The binder covers a largely helical surface on an HTH MerR-type domain-containing protein from Bacillota. There, Tyr19, Val23, Ile60 and Ile64 offer nonpolar surface, bordered by Asp15, Thr16, Arg18, Arg22 and Arg54.

Target: MNIQAVSKKYGVSSDTLRYWERVGVIPPVTRNASGYRDYTPEDENWVHFTQCMRNAGVSIDILIEYTTLMMEGKQTIAARQSLLEEQRDKLQDQIDKLAAARDRLNGKLDGYAERMANLDESKYRKTK

The binder is a nanobody, numbered sequentially along its chain.

Starting design: DVQLVESGGGLVQPGGSLRLSCAYSGSISSFFIMDWYRQAPGKERELVAGIVVNIRSGADSTNYADSVKGRFTISRDSAKNTVYLQMNSLKPEDTAVYYCNALVLRGTDAYSYWGQGTQVTVSS

Predicted structure:
Amino acid sequence: MNIQAVSKKYGVSSDTLRYWERVGVIPPVTRNASGYRDYTPEDENWVHFTQCMRNAGVSIDILIEYTTLMMEGKQTIAARQSLLEEQRDKLQDQIDKLAAARDRLNGKLDGYAERMANLDESKYRKTK
Amino acid sequence: DVQLVESGGGLVQPGGSLRLSCAYSGSISSFFIMDWYRQAPGKERELVAGIVVNIRSGADSTNYADSVKGRFTISRDSAKNTVYLQMNSLKPEDTAVYYCNALVLRGTDAYSYWGQGTQVTVSS
């Protein structure tokens, strides 16, 4: 799959795909006989994983470290697991904070229109 | 947003030397890519040399086209917001317009910026 097709499929610009490869966020992409990028299903999996992680706020430095460890061989599996577990825990913290805020809004919305229709709002109005 | 200005081109005899400068300004991250491309008349633009700049660590990485390895050196001076291309042992086939290109991350997306180019002519 060429870079334009990958860009369309995953919603990642061609410049971003080139950037990720150059800085080492994703491994070197497979090239065809003419020297153009020809993404394999494995290359596409790296693009998709990276897109998901970047959209969730995972830093470039963390993704470079992960990819570097992957390319060093199986002796790094434990280090890779620790890295991913740390990022998962950070994401869980964010989920918990967002869920708490959503739950507070749900409580505020419960009966809101009726409660506010009966409330004297004069103290919140500006006098002109 | 990001502006690039090349300088240092000119006319030089074969075997001579030139140093090109690419001054960059605007919002640029501490981790970006700066490349030198060249385009001769009737030819496609080709990558000459590149540098991945990491201002925080200083651990830059460089790459070169085979045709310029050992003759050209890319470097940077971040205090001056400038990337250099030192061109030694120049040949007539190095004659081209030389462009700098920046690839800069903004949030999740990267953006490409180009300078206007500087002419290098190698002629006896």
């Amino acid at each position: 799959m060429n870079i334009q097709a990958v860009s369309k499929k995953y919603g990642v610009s061609s410049d971003t795909l080139r950037y990720w490869e150059r800085v080492g966020v994703i491994p070197p992409v497979t090239r065809n006989a003419s020297g153009y990028r020809d993404y394999t299903p494995e290359d596409e999996n790296w693009v998709h994983f990276t897109q998901c992680m970047r959209n969730a706020g995972v830093s470039i430095d963390i993704l470079i470290e992960y990819t570097t460890l992957m390319m060093e061989g199986k002796q790094t599996i434990a280090a890779r697991q620790s890295l991913l577990e740390e990022q998962r825990d950070k994401l869980q913290d964010q989920i918990d904070k967002l869920a708490a805020a959503r739950d507070r809004l749900n409580g505020k919305l419960d009966g809101y229109a009726e409660r506010m229709a009966n409330l004297d709002e004069s103290k919140y109005r500006k006098t002109k | 947003d990001v502006q690039l200005v090349e300088s240092g081109g000119g006319l030089v005899q074969p075997g001579g030397s030139l140093r090109l400068s690419c001054a960059y300004s605007g919002s640029i991250s501490s981790f970006f890519i700066m490349d030198w491309y060249r385009q001769a008349p009737g030819k496609e633009r080709e990558l000459v040399a590149g540098i991945v700049v990491n201002i925080r660590s200083g651990a830059d990485s460089t790459n070169y086209a085979d045709s310029v390895k050992g003759r050209f050196t890319i470097s940077r001076d971040s205090a001056k917001n400038t990337v250099y291309l030192q061109m030694n042992s120049l040949k007539p086939e190095d004659t081209a317009v030389y462009y700098c290109n920046a690839l800069v991350l903004r949030g999740t997306d990267a953006y490409s910026y180009w300078g206007q180019g500087t002419q290098v002519t190698v002629s006896s």

All structures and outcomes here are model predictions, and none comes from an experiment. Each variant is built on, and compared with, the best design so far.

## Variant 1

Q: In CDR1, Ile33 rests against target Tyr19, Arg22 and Val23. Val52 (CDR2) grazes the last two, and the backbone of Gly107 (CDR3) hydrogen-bonds to target Arg54. What does I33T+V52T+G107D do?

A: It ranks far worse, with no reliable placement on the target. Added polarity may be costly, but no single mutation can be blamed.

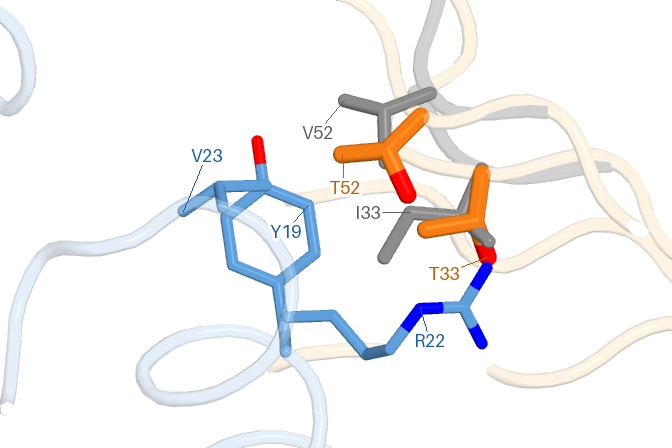
I33T+V52T overlaid on the earlier pose near target Tyr19, Arg22 and Val23, with old side chains gray, new ones orange and target residues blue. Only one of the repeated predictions is pictured each time, with dashes for its possible hydrogen bonds; some don't hold up in repeat predictions, and the text doesn't count them.

## Variant 2

Q: In CDR3, Leu103 contacts target Asp15, Arg18 and Tyr19. Ala110 touches target Thr16 and Tyr19, its backbone hydrogen-bonding to Thr16. How does L103M+A110G fare?

A: It comes out far behind in the prediction, and its position is uncertain. Both replacements add flexibility, possibly loosening the loop.

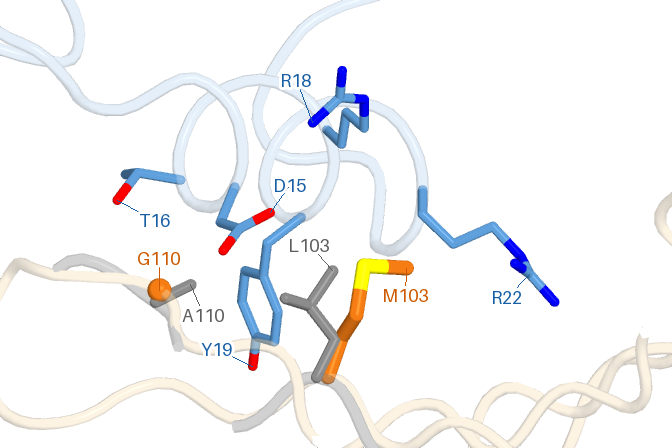
L103M+A110G near target Asp15, Thr16, Arg18 and Tyr19.

## Variant 3

Q: Ile28 in CDR1 has no lasting contact with the target. Does I28V matter?

A: The modelled interaction gets stronger, and I28V is kept. Val28 makes no steady contact either, though binder Val52 now packs against target Val23. Any effect is presumably indirect.

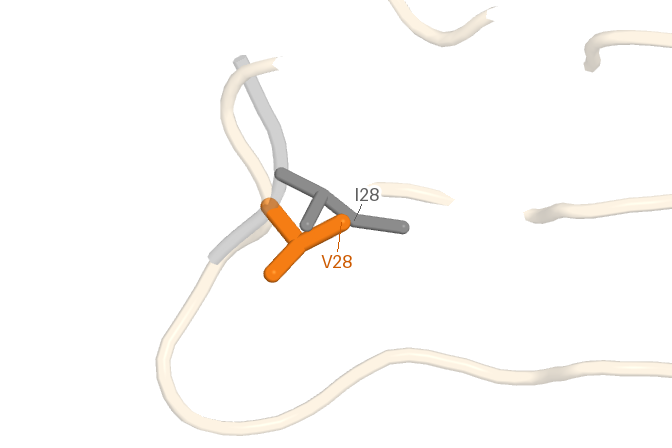
I28V, with no target residue close enough to draw.

## Variant 4

Q: Ile33 lies on the target's Tyr19 patch, and Thr108 in CDR3 leans on target Arg54. What follows from I33Q+T108W?

A: The variant ranks far worse and lacks a dependable pose. Glutamine's polarity or tryptophan's bulk could be responsible.

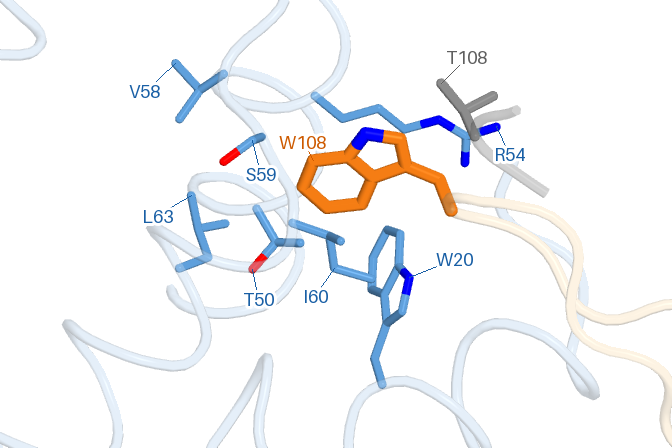
T108W near target Trp20, Arg54 and Ile60.

## Variant 5

Q: In CDR3, Leu105 touches target Tyr19 and Ile60, while Ser112 brushes target Asp15. What about L105W+S112Q?

A: It falls far behind in the prediction, without a convincing docked arrangement. Two larger side chains may crowd the interface.

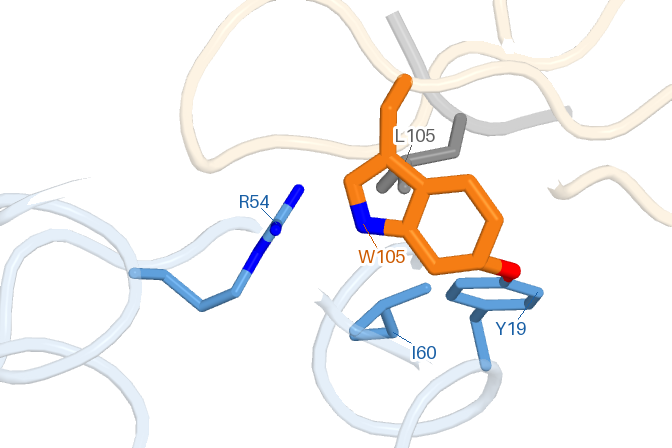
L105W near target Tyr19, Arg54 and Ile60.

## Variant 6

Q: Leu103 and Leu105 both contact target Tyr19, and Asp109 in CDR3 skims target Thr16. Where does L103R+L105A+D109Q land?

A: It ranks far worse, with no trustworthy pose. Plausibly, it sacrifices packing while bringing positive charge near target Arg18.

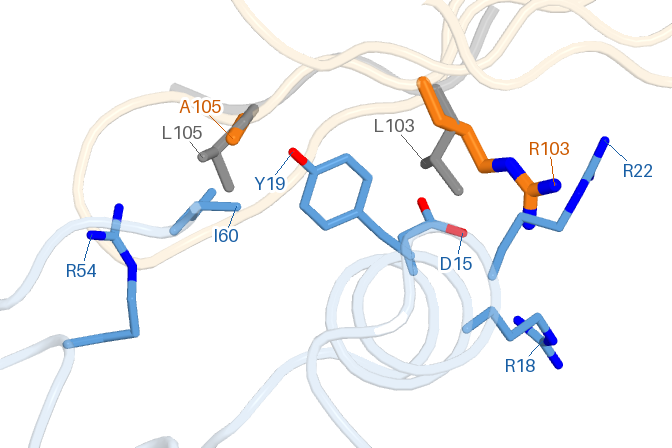
L103R+L105A near target Arg18, Tyr19, Arg54 and Ile60.

## Variant 7

Q: Asp109 hardly reaches target Thr16. What does D109Y do alone?

A: The modelled interaction gets weaker. Tyr109 does pack against target Val12 and Thr16, so the contacts leave the loss unexplained. More contact need not mean a better design.

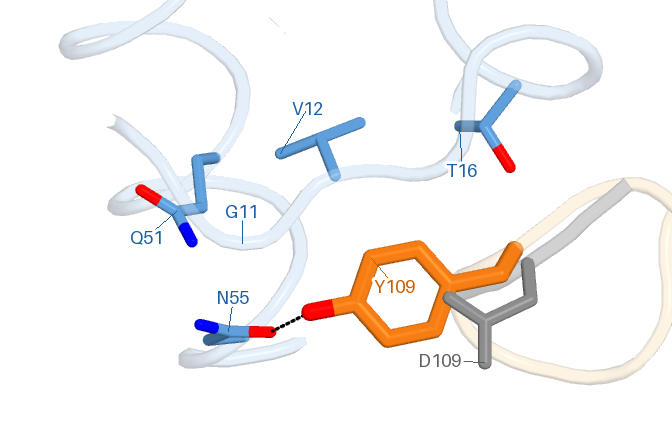
D109Y near target Val12 and Thr16.

## Variant 8

Q: Ile33 and Leu105 flank target Tyr19, and Gly50 in CDR2 just reaches target Arg22. How does I33W+G50P+L105F compare?

A: It comes out far behind in the prediction, with no settled position. The rings may be too large, or proline may distort the backbone.

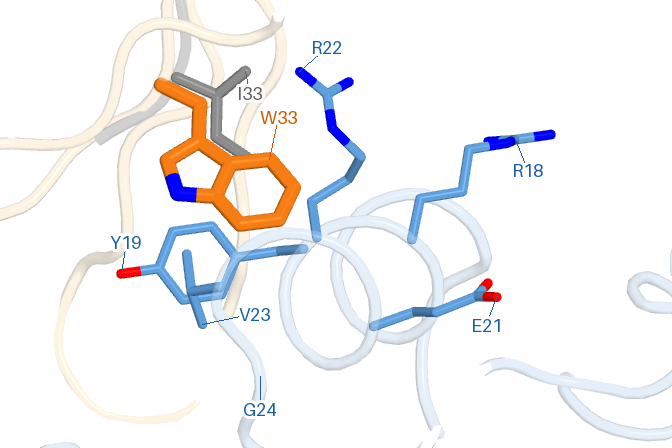
I33W overlaid on the earlier pose near target Tyr19, Arg22 and Val23.

## Variant 9

Q: Ile33 presses on target Arg22, which Gly50 only grazes. What happens with I33L+G50T?

A: This ranks far worse, and its placement is unreliable. Leucine preserves size and hydrophobicity, so its different branching, or the new bulk at 50, may be responsible.

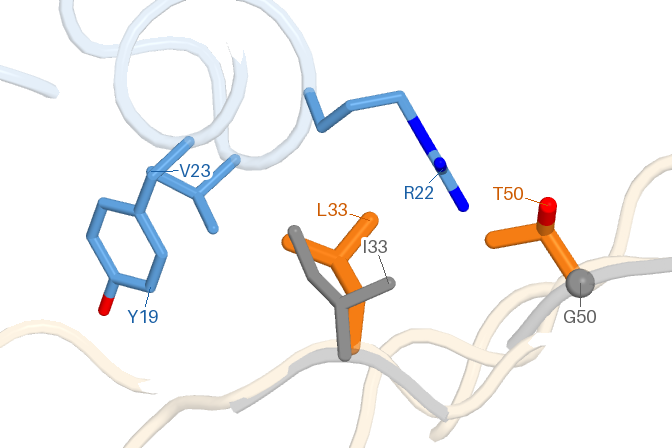
I33L+G50T overlaid on the earlier pose near target Tyr19, Arg22 and Val23.

## Variant 10

Q: Ile33 meets target Tyr19, Ala110 bonds to target Thr16, and Ser112 brushes target Asp15. What comes of I33F+A110P+S112I?

A: The variant ranks far worse, and no credible pose emerges. Proline lacks a backbone NH and could disrupt the Thr16 bond, though the other mutations are also suspects.

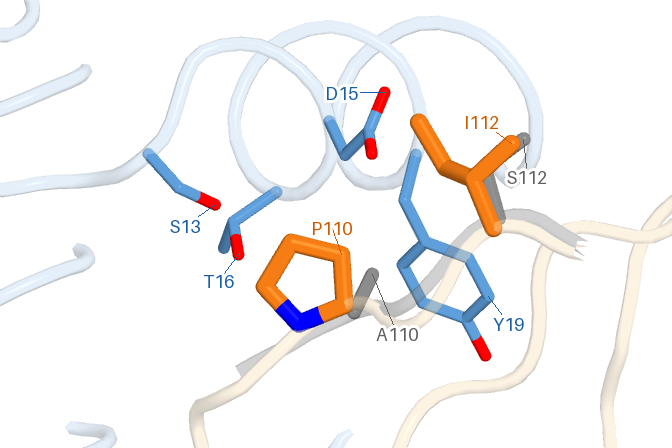
A110P+S112I overlaid on the earlier pose near target Asp15, Thr16 and Tyr19.

## Variant 11

Q: Phe31 in CDR1 contacts target Ile60 and Ile64, its backbone hydrogen-bonding to target Tyr19. Leu105 touches target Tyr19 and Ile60. What does F31R+L105E do?

A: It comes out ahead in the prediction, and both mutations carry forward. Arg31 retains the Tyr19 bond and Ile64 contact, adding a salt bridge to target Asp61. Glu105 still touches Tyr19 and pairs with target Arg54. Complementary charges probably outweigh the lost Ile60 packing, though neither mutation is tested alone.

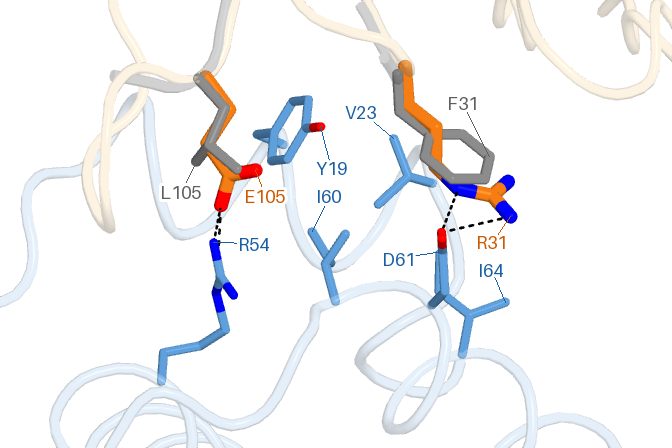
F31R+L105E near target Tyr19, Arg54, Asp61 and Ile64.

## Variant 12

Q: Gly50 skims target Arg22, as Tyr111 in CDR3 does target Asp15. How does G50A+Y111L fare?

A: The modelled interaction gets much weaker. Ala50 still grazes Arg22, while Leu111 has no steady contact. Binder Asn63 loses its hydrogen bond to Arg22, and Leu103 its contact with target Arg18, suggesting that peripheral residues help position others.

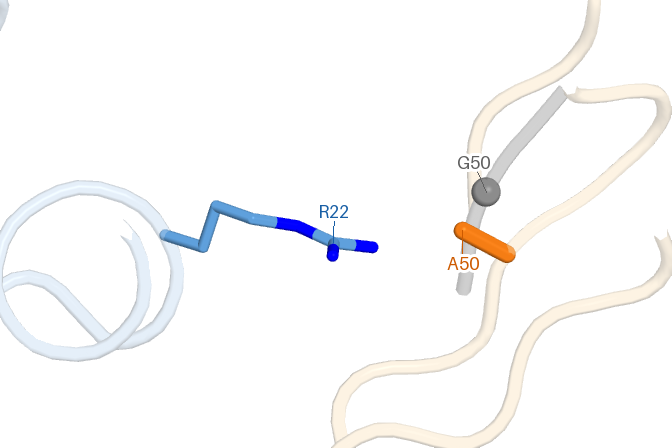
G50A near target Arg22.

## Variant 13

Q: Ile33 sits against target Tyr19, Arg22 and Val23, and Tyr111 scarcely meets target Asp15. What about I33H+Y111L?

A: It ranks far worse, with no dependable placement. Histidine may fit poorly, but Y111L also appears in the previous setback.

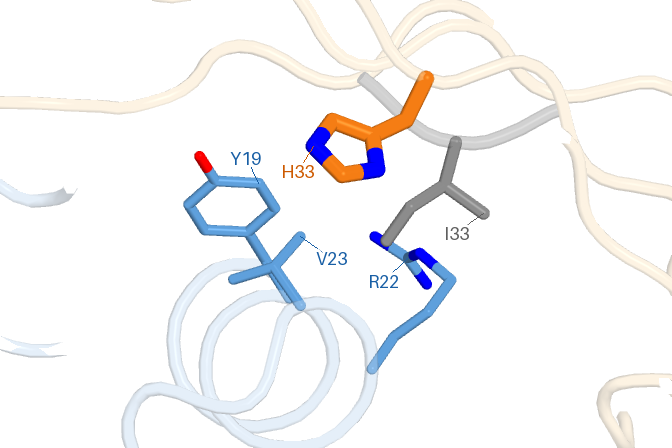
I33H near target Tyr19, Arg22 and Val23.

## Variant 14

Q: Ile33 and Val52 both contact target Arg22 and Val23, Ile33 also meets target Tyr19, and Asp109 skims target Thr16. Where does I33V+V52T+D109T land?

A: It ranks better, and all three mutations stay. Val33 packs only against Arg22, Thr52 against Val23, and Thr109 brushes target Ser13 and Thr16. Binder Ser112 gains a backbone hydrogen bond to target Asp15. Valine keeps isoleucine's nonpolar, beta-branched character and may allow a closer fit, but the credit cannot be divided.

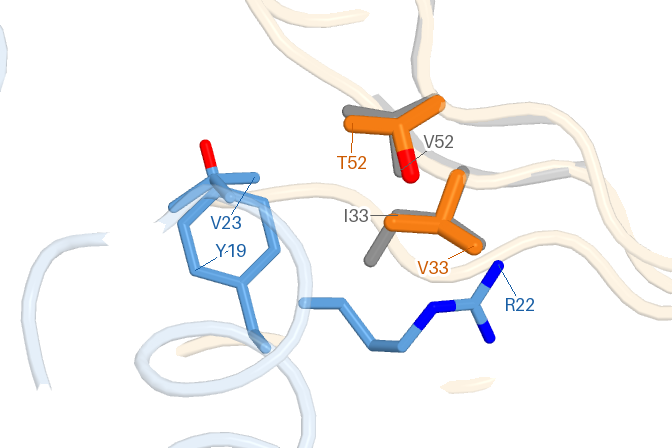
I33V+V52T near target Tyr19, Arg22 and Val23.

## Variant 15

Q: Leu103 spans target Asp15, Arg18 and Tyr19. What does L103V do?

A: The modelled interaction gets weaker. Val103 touches only Tyr19, and binder Ser112 loses its Asp15 bond, although Thr52 gains one to target Arg22. Valine seems too short here.

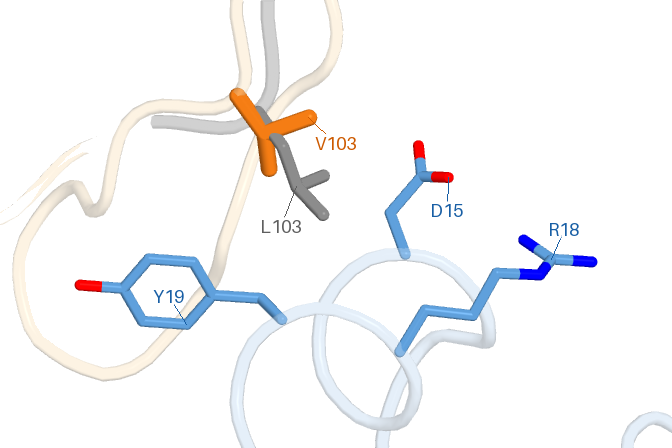
L103V near target Asp15, Arg18 and Tyr19.

## Variant 16

Q: Gly107 and Ala110 make backbone hydrogen bonds to target Arg54 and Thr16, respectively. How does G107F+A110V compare?

A: It comes out behind in the prediction. Phe107 keeps its bond, and Val110 packs against target Asp15, Thr16 and Tyr19 but loses its own. Binder Leu103 leaves target Arg18, and Ser112's bond disappears. Extra bulk probably shifts CDR3.

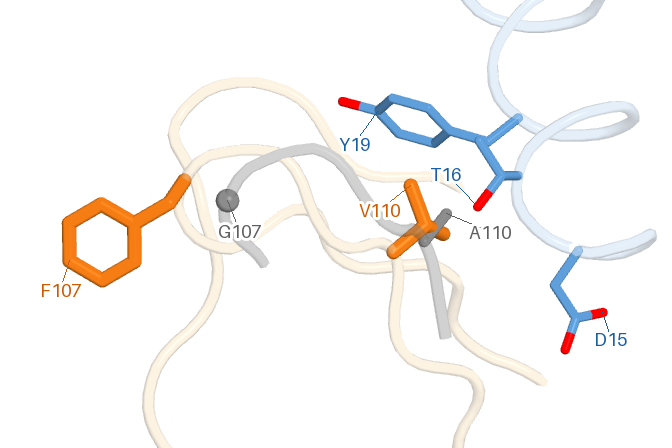
G107F+A110V near target Asp15, Thr16 and Tyr19.

## Variant 17

Q: Arg31 and Arg56 (CDR2) both form salt bridges with target Asp61. What follows from R31P+R56K?

A: It ranks about the same and is not adopted. Pro31 keeps the backbone bond to target Tyr19 and packs against target Val23 and Ile60. Lys56 maintains a bridge to Asp61, while Ser112 loses its bond. New packing may offset the losses.

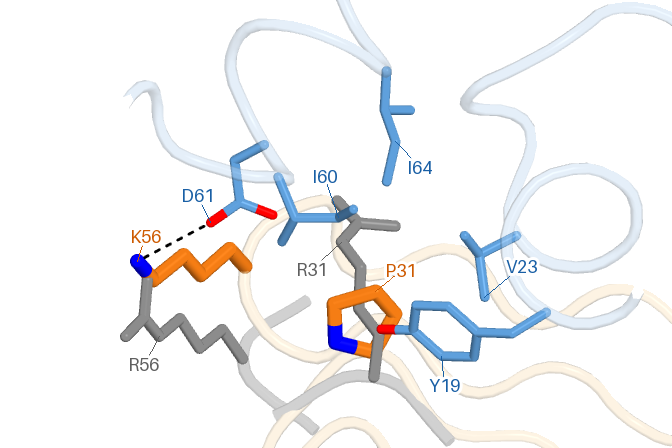
R31P+R56K near target Tyr19, Val23, Ile60 and Asp61.

## What the target favors

The best design is variant 14, carrying I28V+F31R+I33V+V52T+L105E+D109T. It ranks far better than the start, with a confidently predicted interface.

Final design: DVQLVESGGGLVQPGGSLRLSCAYSGSVSSRFVMDWYRQAPGKERELVAGITVNIRSGADSTNYADSVKGRFTISRDSAKNTVYLQMNSLKPEDTAVYYCNALVERGTTAYSYWGQGTQVTVSS

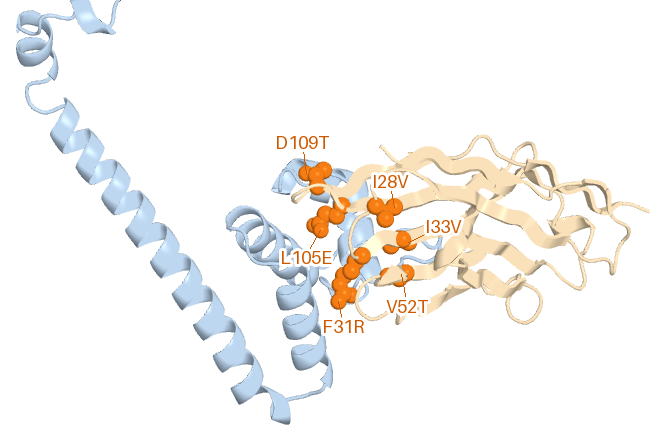
The final complex, with the target pale blue, the binder pale orange and mutated side chains as orange spheres.

The predictions favor packing around target Tyr19, ringed by matching charges. On the binder, that means leucine's reach at 103, Glu105 facing target Arg54, Asp35 and Asn63 holding target Arg22, and a positive residue at 56 facing target Asp61. Arg31 also pairs with Asp61, though proline there, with Lys56, does about as well.

Position 33 appears to suit valine or isoleucine; every other replacement fares badly, always alongside other mutations. Binder positions 31, 107, 110 and 112 supply backbone hydrogen bonds, and the predictions favor retaining Gly50, Gly107, Ala110 and Tyr111. They discourage shortening Leu103 or adding bulk: every variant introducing an aromatic ring ranks worse.